The target was an HTH marR-type domain-containing protein, with this sequence: MSDLGRDLGRELSTAVVAFHEAVGAHLGVTAVDQRALALIGRHGPMTAGDLAKRINLTPGAVTGVVDRLERAGLARRDPDPTDRRRVLVTAVGNALGSAFAGLNAAMGEVTARYNPEQQQLIADWATRTAEVLREETRKLTTSRDTSGS

The starting design was a minibinder of 68 residues: MTIKEQIKEMIDFLDEEIEEKIKELKKLEKNLKSPKNQEKYKKTLSSFLIDLLFFMYFLKKYIEELKQ

The site lay along the target's helices. Helix 2 of the binder covered a largely hydrophobic surface that included target V16, F100, M107, I122 and L133, while helix 1 offered two acids, D15 and E19, to target R134. All the structures and binding effects that follow were computed, not measured. Each round mutated the best binder so far, which I'll call the incumbent.

Round one made L45G/I50R in helix 2. L45 had rested against target T111, Q119, I122 and A123, and I50 against L103, N104 and M107. In this variant, predicted binding was far weaker than in the incumbent. The binder could not be placed reliably, so there were no new contacts to read. Removing one hydrophobic side chain and putting a charge in place of another probably undermined the packing.

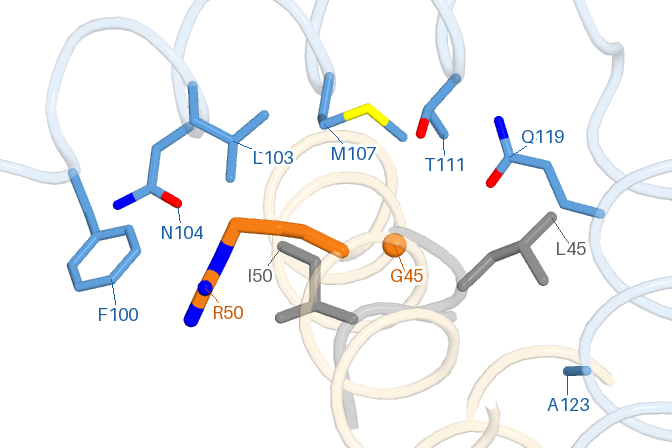
L45G/I50R near target M107, T111 and Q119, with old side chains in gray, new ones in orange and target residues in blue. Here and below, any dashes link polar atoms that lie close in one sampled model; the text follows the consensus of the predictions, so the two can differ.

Round two tried L53G/F55P farther along that helix, where L53 touched target V16 and F55 lay against target L133, R134 and T137. Compared with the incumbent, this binder showed a loss of predicted affinity. G53 only grazed target V16 and H20, and P55 held no lasting contact. Glycine and proline both tend to destabilize helices, which may have compounded the lost packing.

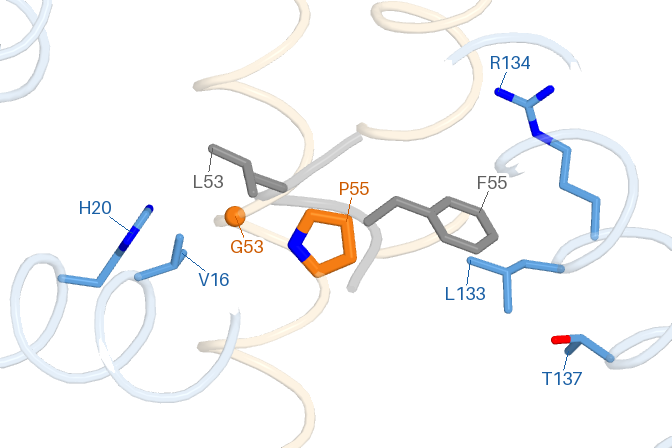
L53G/F55P beside target V16, H20, L133 and T137.

Round three brought K42T/F55Y/Y57M/F58Y to helix 2. K42 had touched target T111 and A112, F55 the patch around target T137, and Y57 target V16, V17 and H20; F58 had no regular partner. The prediction was a gain in binding, and all four mutations were carried forward. T42, Y55 and Y58 made hydrogen bonds to target Q119, T137 and H20, respectively, while M57 kept the old contacts. Helix 1 also picked up target R35, H43 and R54. Adding hydroxyls without sacrificing packing plausibly helped, though no single mutation could take the credit.

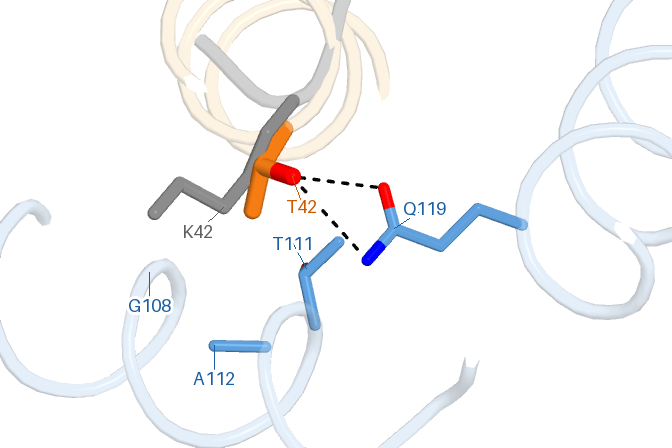
K42T with target T111, A112 and Q119.

Round four, T42N/M56Q, changed that new threonine and a helix 2 methionine lying on target L133. Versus the incumbent, the variant was predicted to bind about equally well, and it was not kept. N42 hydrogen-bonded to target T111 and the backbone of G108 and A112, perhaps making up for the lost bond to Q119. Q56 merely brushed the target.

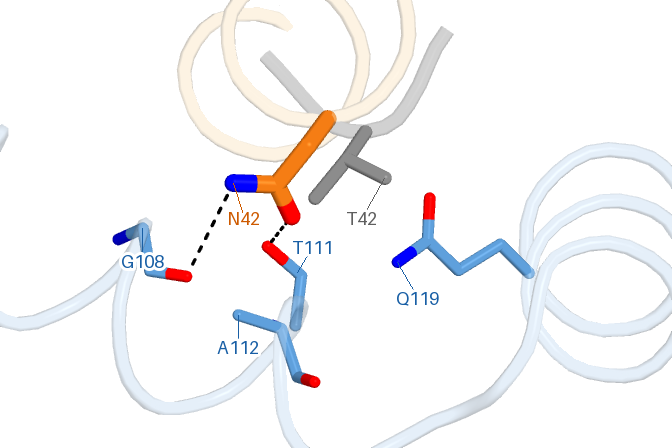
T42N with target G108, T111, A112 and Q119.

Round five spanned both helices with K8H/Y41I/L49F/Y62R. K8 had touched target T141, Y41 target Q119 and Q120, L49 target I122, and Y62 target L140 and T141. In the model, the set seemed to hurt binding badly. F49 reached more of the target, adding M107 and A126, but H8 and I41 made only faint contact and R62 none that lasted. Losing the packing of both tyrosines was one likely cost.

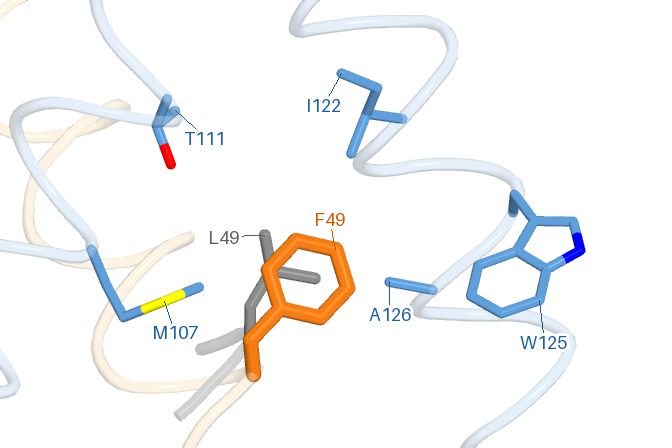
L49F among target M107, I122 and A126.

Round six made I3V/I22L in helix 1, where I3 skimmed target R35 and I22 rested on target T127. With these applied, binding was expected to stay about the same, and the incumbent stood. V3 settled against target R35 and L22 still met T127, as one might expect of such conservative swaps.

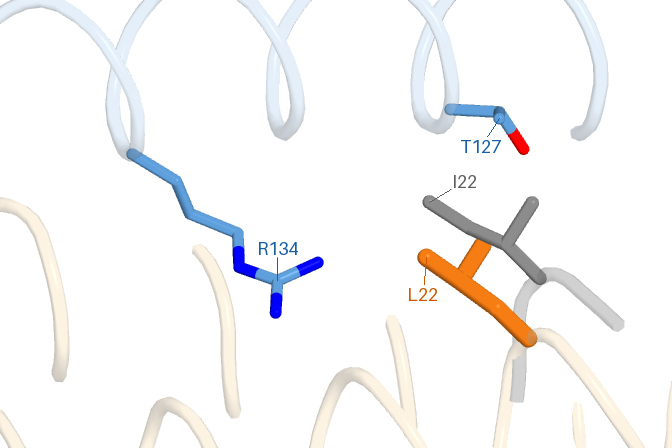
I22L near target T127 and R134.

Round seven revisited both positions with I3L/I22E/E29I/M56E. E29, in helix 1, had lightly touched target Q120 and A123, and M56 had covered target L133. In this variant, modelled binding was about as strong as in the incumbent, which stayed. L3 and I29 met target R35 and Q120, respectively, while E56 left L133. E22 formed a salt bridge with target R134 but sat near target E131, so attraction and repulsion may have cancelled.

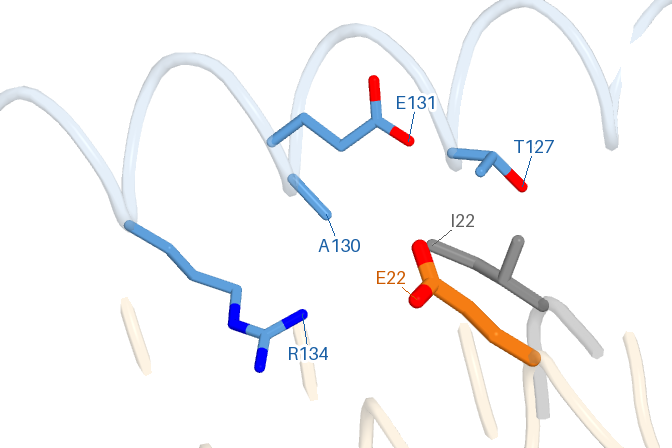
I22E with target T127, E131 and R134.

Round eight tried I11N/L52W. I11, in helix 1, had grazed target T137, and L52, in helix 2, sat on target A130. Compared with the incumbent, the variant lost predicted affinity. Yet W52 touched target W125, A126 and A130 and added hydrogen bonds. Meanwhile N11 lost touch, and salt bridges to target R42 and R134 disappeared. The bulky ring may have shifted the binder, or the asparagine may have weakened its fold.

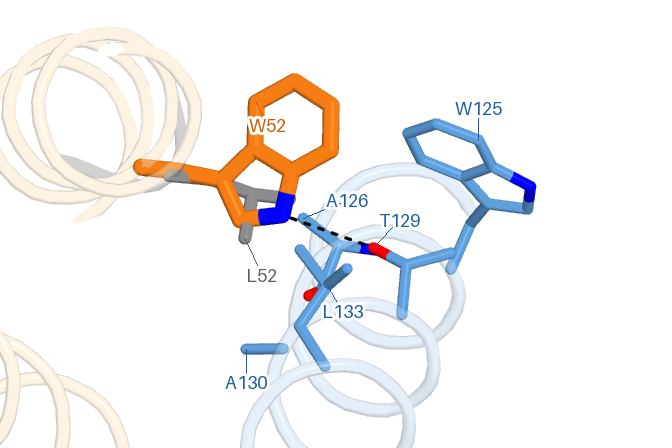
L52W against target W125, A126, T129 and A130.

Round nine was I3F/F54L. I3 had only skimmed target R35, whereas F54, in helix 2, nestled among target V16, H20, F100 and L103. The computed verdict was a loss of binding. L54 retained only target V16, F3 found no stable partner, and nearby binder residues M1 and Q6 lost contacts. Leucine was probably too small for the ring's pocket, though either mutation could have contributed.

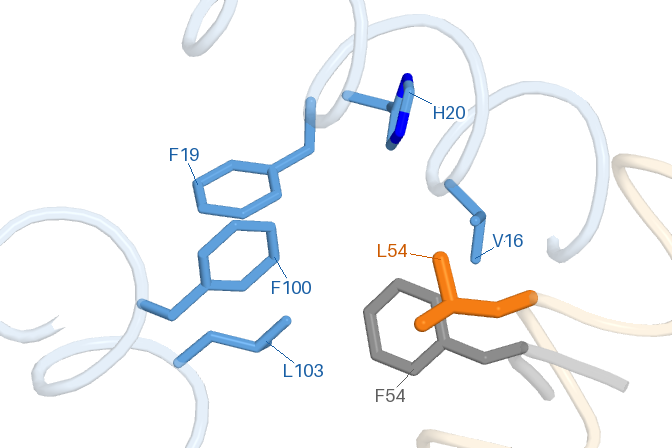
F54L among target V16, H20, F100 and L103.

Round ten made E29D/Q38M, on either side of the binder's connecting loop. E29 had brushed target Q120 and A123, while Q38 touched target P116 and hydrogen-bonded to Q119. Against the incumbent, this was predicted to be a roughly equal binder, and it was set aside. D29 gained a hydrogen bond to target Q120, while M38 kept P116 but lost the bond to Q119, possibly an even trade.

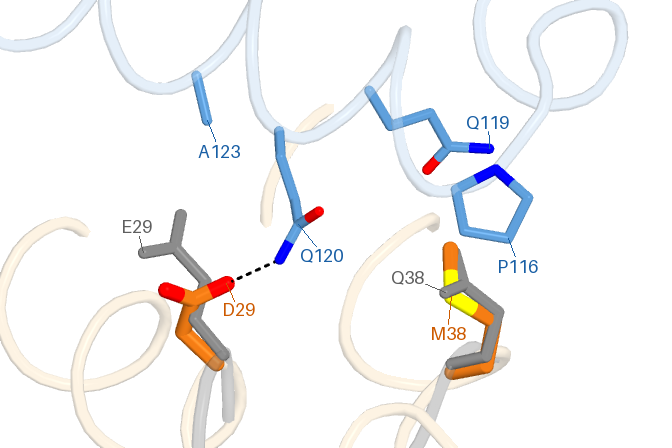
E29D/Q38M near target P116, Q119 and Q120.

Round eleven put M10L/F13W into helix 1, where M10 touched target A38 and F13 touched target R42. In the model, the pair seemed to help binding, and the variant became the incumbent. L10 now lay against target Q34, R35 and A38, and W13 spread across target L37, A38, G41, R42 and L96. Binder Y58 also gained a hydrogen bond to target Q34. The target's small alanine and glycine probably left room for a broad ring, although the two mutations were never tested separately.

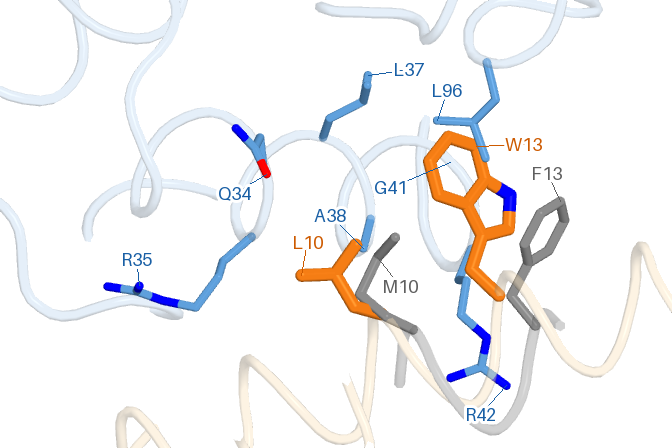
M10L/F13W with target Q34, A38, G41, R42 and L96.

Round twelve tried K4L/Q6E early in helix 1. K4 had no consistent partner, while Q6 hydrogen-bonded to target R35 and leaned on R35 and I55. With these applied, predicted binding was reduced. L4 stayed clear of the target and E6 made a salt bridge with target R35, but binder M1 and I3 lost their contacts. The new charge pair apparently did not make up for a loosened N-terminus.

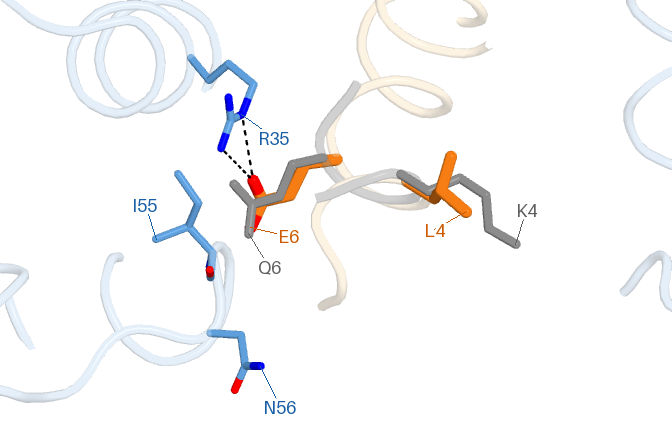
K4L/Q6E with target R35, I55 and N56.

Round thirteen combined L10F/I11K/I18V/F54Y. L10 had met target Q34, R35 and A38, the two helix 1 isoleucines made only glancing contacts, and F54 sat among target V16, H20 and F100. In this variant, computed binding was far weaker than in the incumbent. K11 reached target T137 and V18 changed little, but F10 came away from the target and Y54 lost target V16. Positions 10 and 54 may both have been too snug for larger side chains.

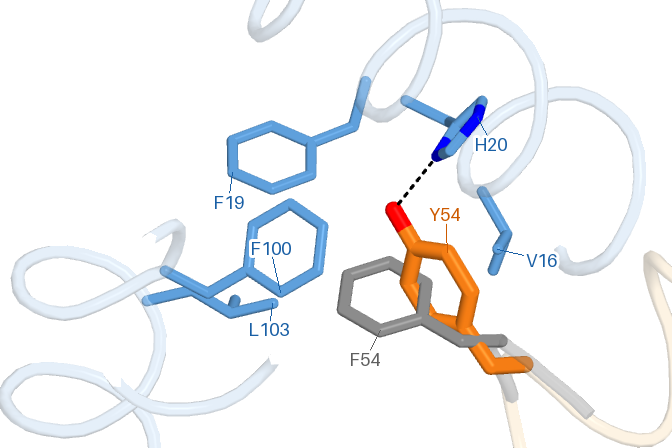
F54Y among target V16, H20 and F100.

Round fourteen made D15E/E16L/I50V/Y62K. In helix 1, D15 and E16 had paired with target R134 and R42; in helix 2, I50 touched target L103, N104 and M107, and Y62 target L140 and T141. Relative to the incumbent, this binder showed a large loss of predicted affinity. E15 kept its salt bridge, but L16 could not form one, V50 gave up target N104, and K62 gave up target L140. Several losses probably added together.

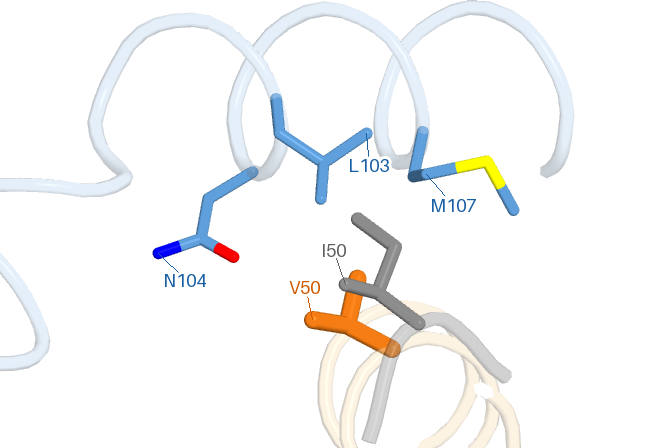
I50V beside target L103, N104 and M107.

Round fifteen was K27E/L53M. K27, in helix 1, had no lasting contact, and L53 lay on target L12 and V16. The prediction was essentially no change in binding, so the incumbent remained. E27 stayed off the interface and M53 kept both partners, suggesting that a similarly sized hydrophobic residue could do leucine's job.

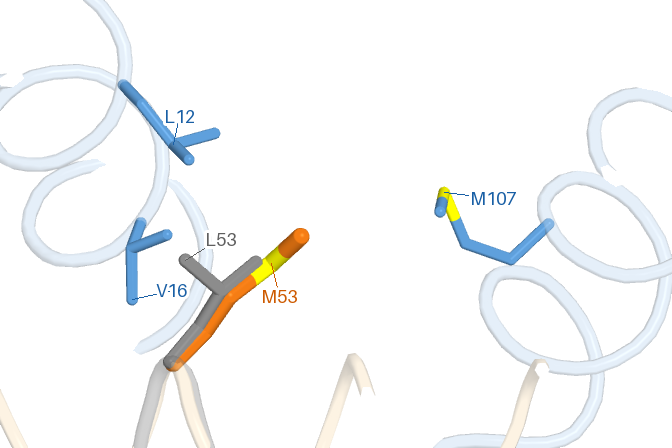
L53M with target L12, V16 and M107.

Round sixteen tried Q6R/E9F/L45F/L49I. Q6 had engaged target R35 and I55, and E9, a turn along, touched target L39, paired with R42 and hydrogen-bonded to H43. Both leucines rested on target I122, with L45 also reaching T111, Q119 and A123. Versus the incumbent, this was predicted to be a much weaker binder. R6 lost contact, F9 moved to target R35, F45 lost target Q119, and I49 only grazed target A126. Adding a positive charge and removing a negative one near the target's arginines was probably part of the cost.

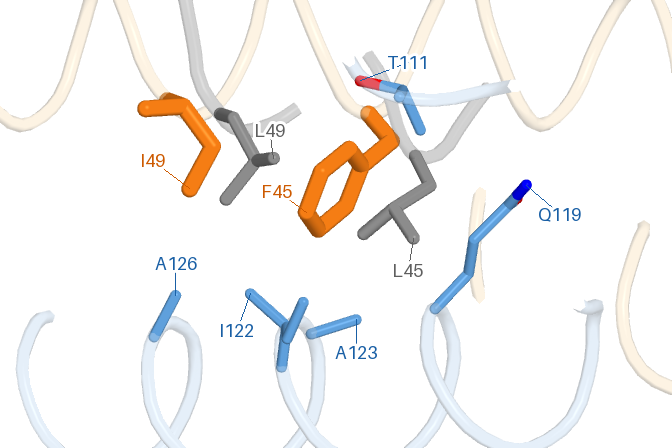
L45F/L49I near target T111, Q119, I122 and A126.

Round seventeen brought E9Q/E19Q/E29T/M56F. E9 and E19 had formed salt bridges with target R42 and R134, E29 sat loosely by target Q120, and M56 covered target L133. In the model, the combination seemed to hurt binding. Q9 switched to target R35, Q19 still touched R134, T29 stayed marginal, and F56 added target T129. Neutral amides could not preserve the two salt bridges, which offered a likely explanation.

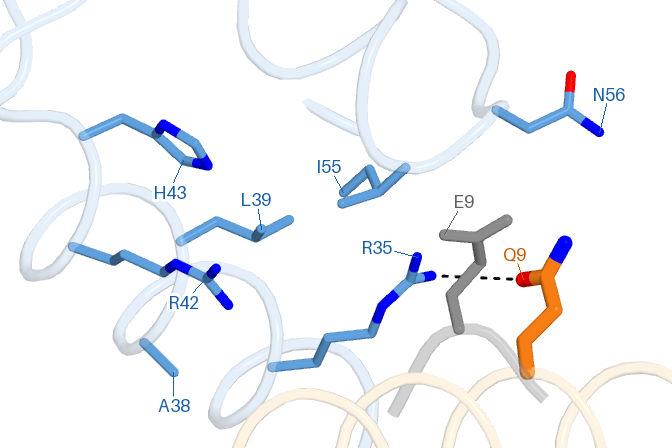
E9Q with target R35, L39, R42 and H43.

Round eighteen, E9I/D15S, replaced helix 1 acids that paired with target R42 and R134. With both applied, binding was expected to be reduced. I9 shifted to target I55, N56 and L57, and S15 held target R134 by just a hydrogen bond. Here too, the new contacts seemed not to repay the lost charge pairs.

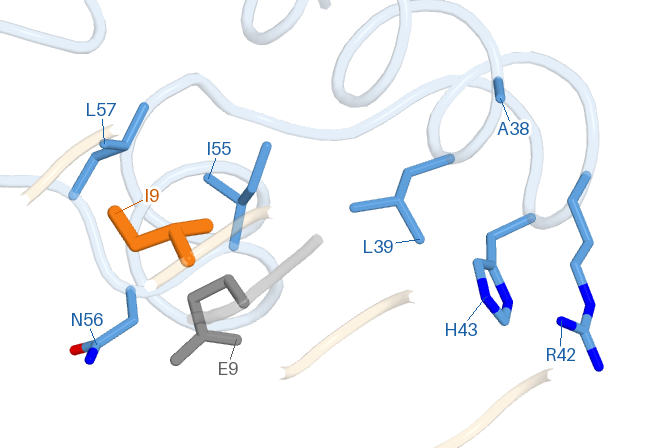
E9I with target R42, I55, N56 and L57.

Round nineteen made K40E/L53M in helix 2, where K40 had no regular partner and L53 touched target L12 and V16. In this variant, predicted binding was about as strong as in the incumbent, which was retained. E40 remained unengaged, and M53 kept target V16 though not L12, again suggesting that methionine was an adequate substitute.

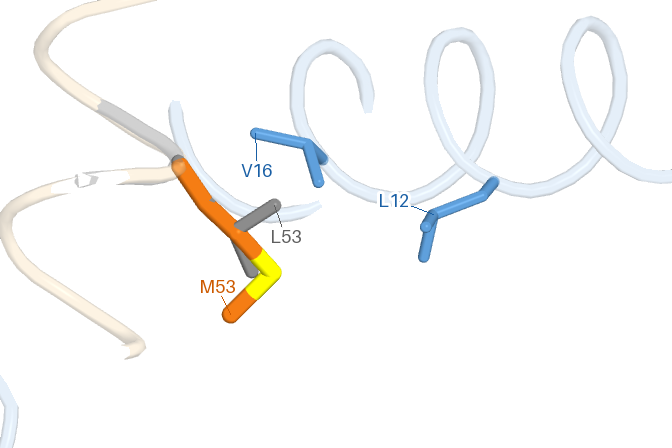
L53M beside target L12 and V16.

The best design overall was therefore the one from round eleven, carrying M10L/F13W/K42T/F55Y/Y57M/F58Y. It was predicted to bind far better than the start, and its interface was modelled with confidence. Here is its sequence: MTIKEQIKELIDWLDEEIEEKIKELKKLEKNLKSPKNQEKYTKTLSSFLIDLLFYMMYLKKYIEELKQ

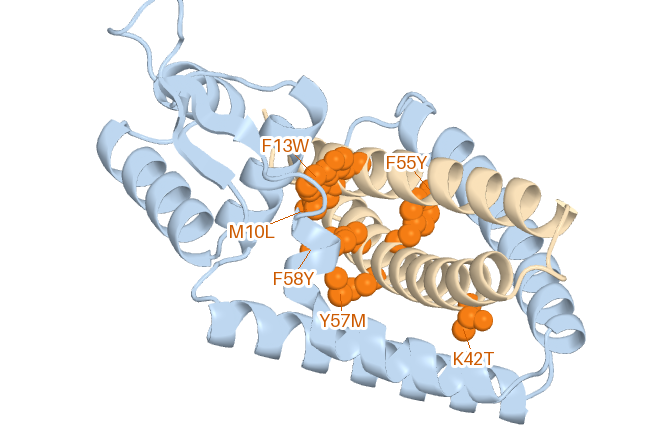
The whole final complex, with the target in pale blue, the binder in pale orange and the side chains that differ from the start as orange spheres.

So what did this target want from a binder? On helix 2, the predictions favored a hydrophobic face built from L45, F48, L49, I50, L52 and F54, with leucine or methionine at 53 and tyrosines at 41 and 62. They also favored, as a group, hydroxyls at 42, 55 and 58, within reach of target Q119, T137 and H20. On helix 1, they favored L10 and W13 together around target A38, glutamine at 6, and acids at 9, 15, 16 and 19 facing target R42 and R134. Binder positions 22, 27, 29, 38, 40 and 56 tolerated some change.

The things to avoid were inferred from mutations made in combination: glycine or proline in helix 2, charge in the hydrophobic patch at 50 or 62, loss of the paired acids, extra bulk at 10, 45 or 52, and either a smaller or a larger residue at 54. Above all, the predictions favored new contacts that left the existing salt bridges and most of the packing in place.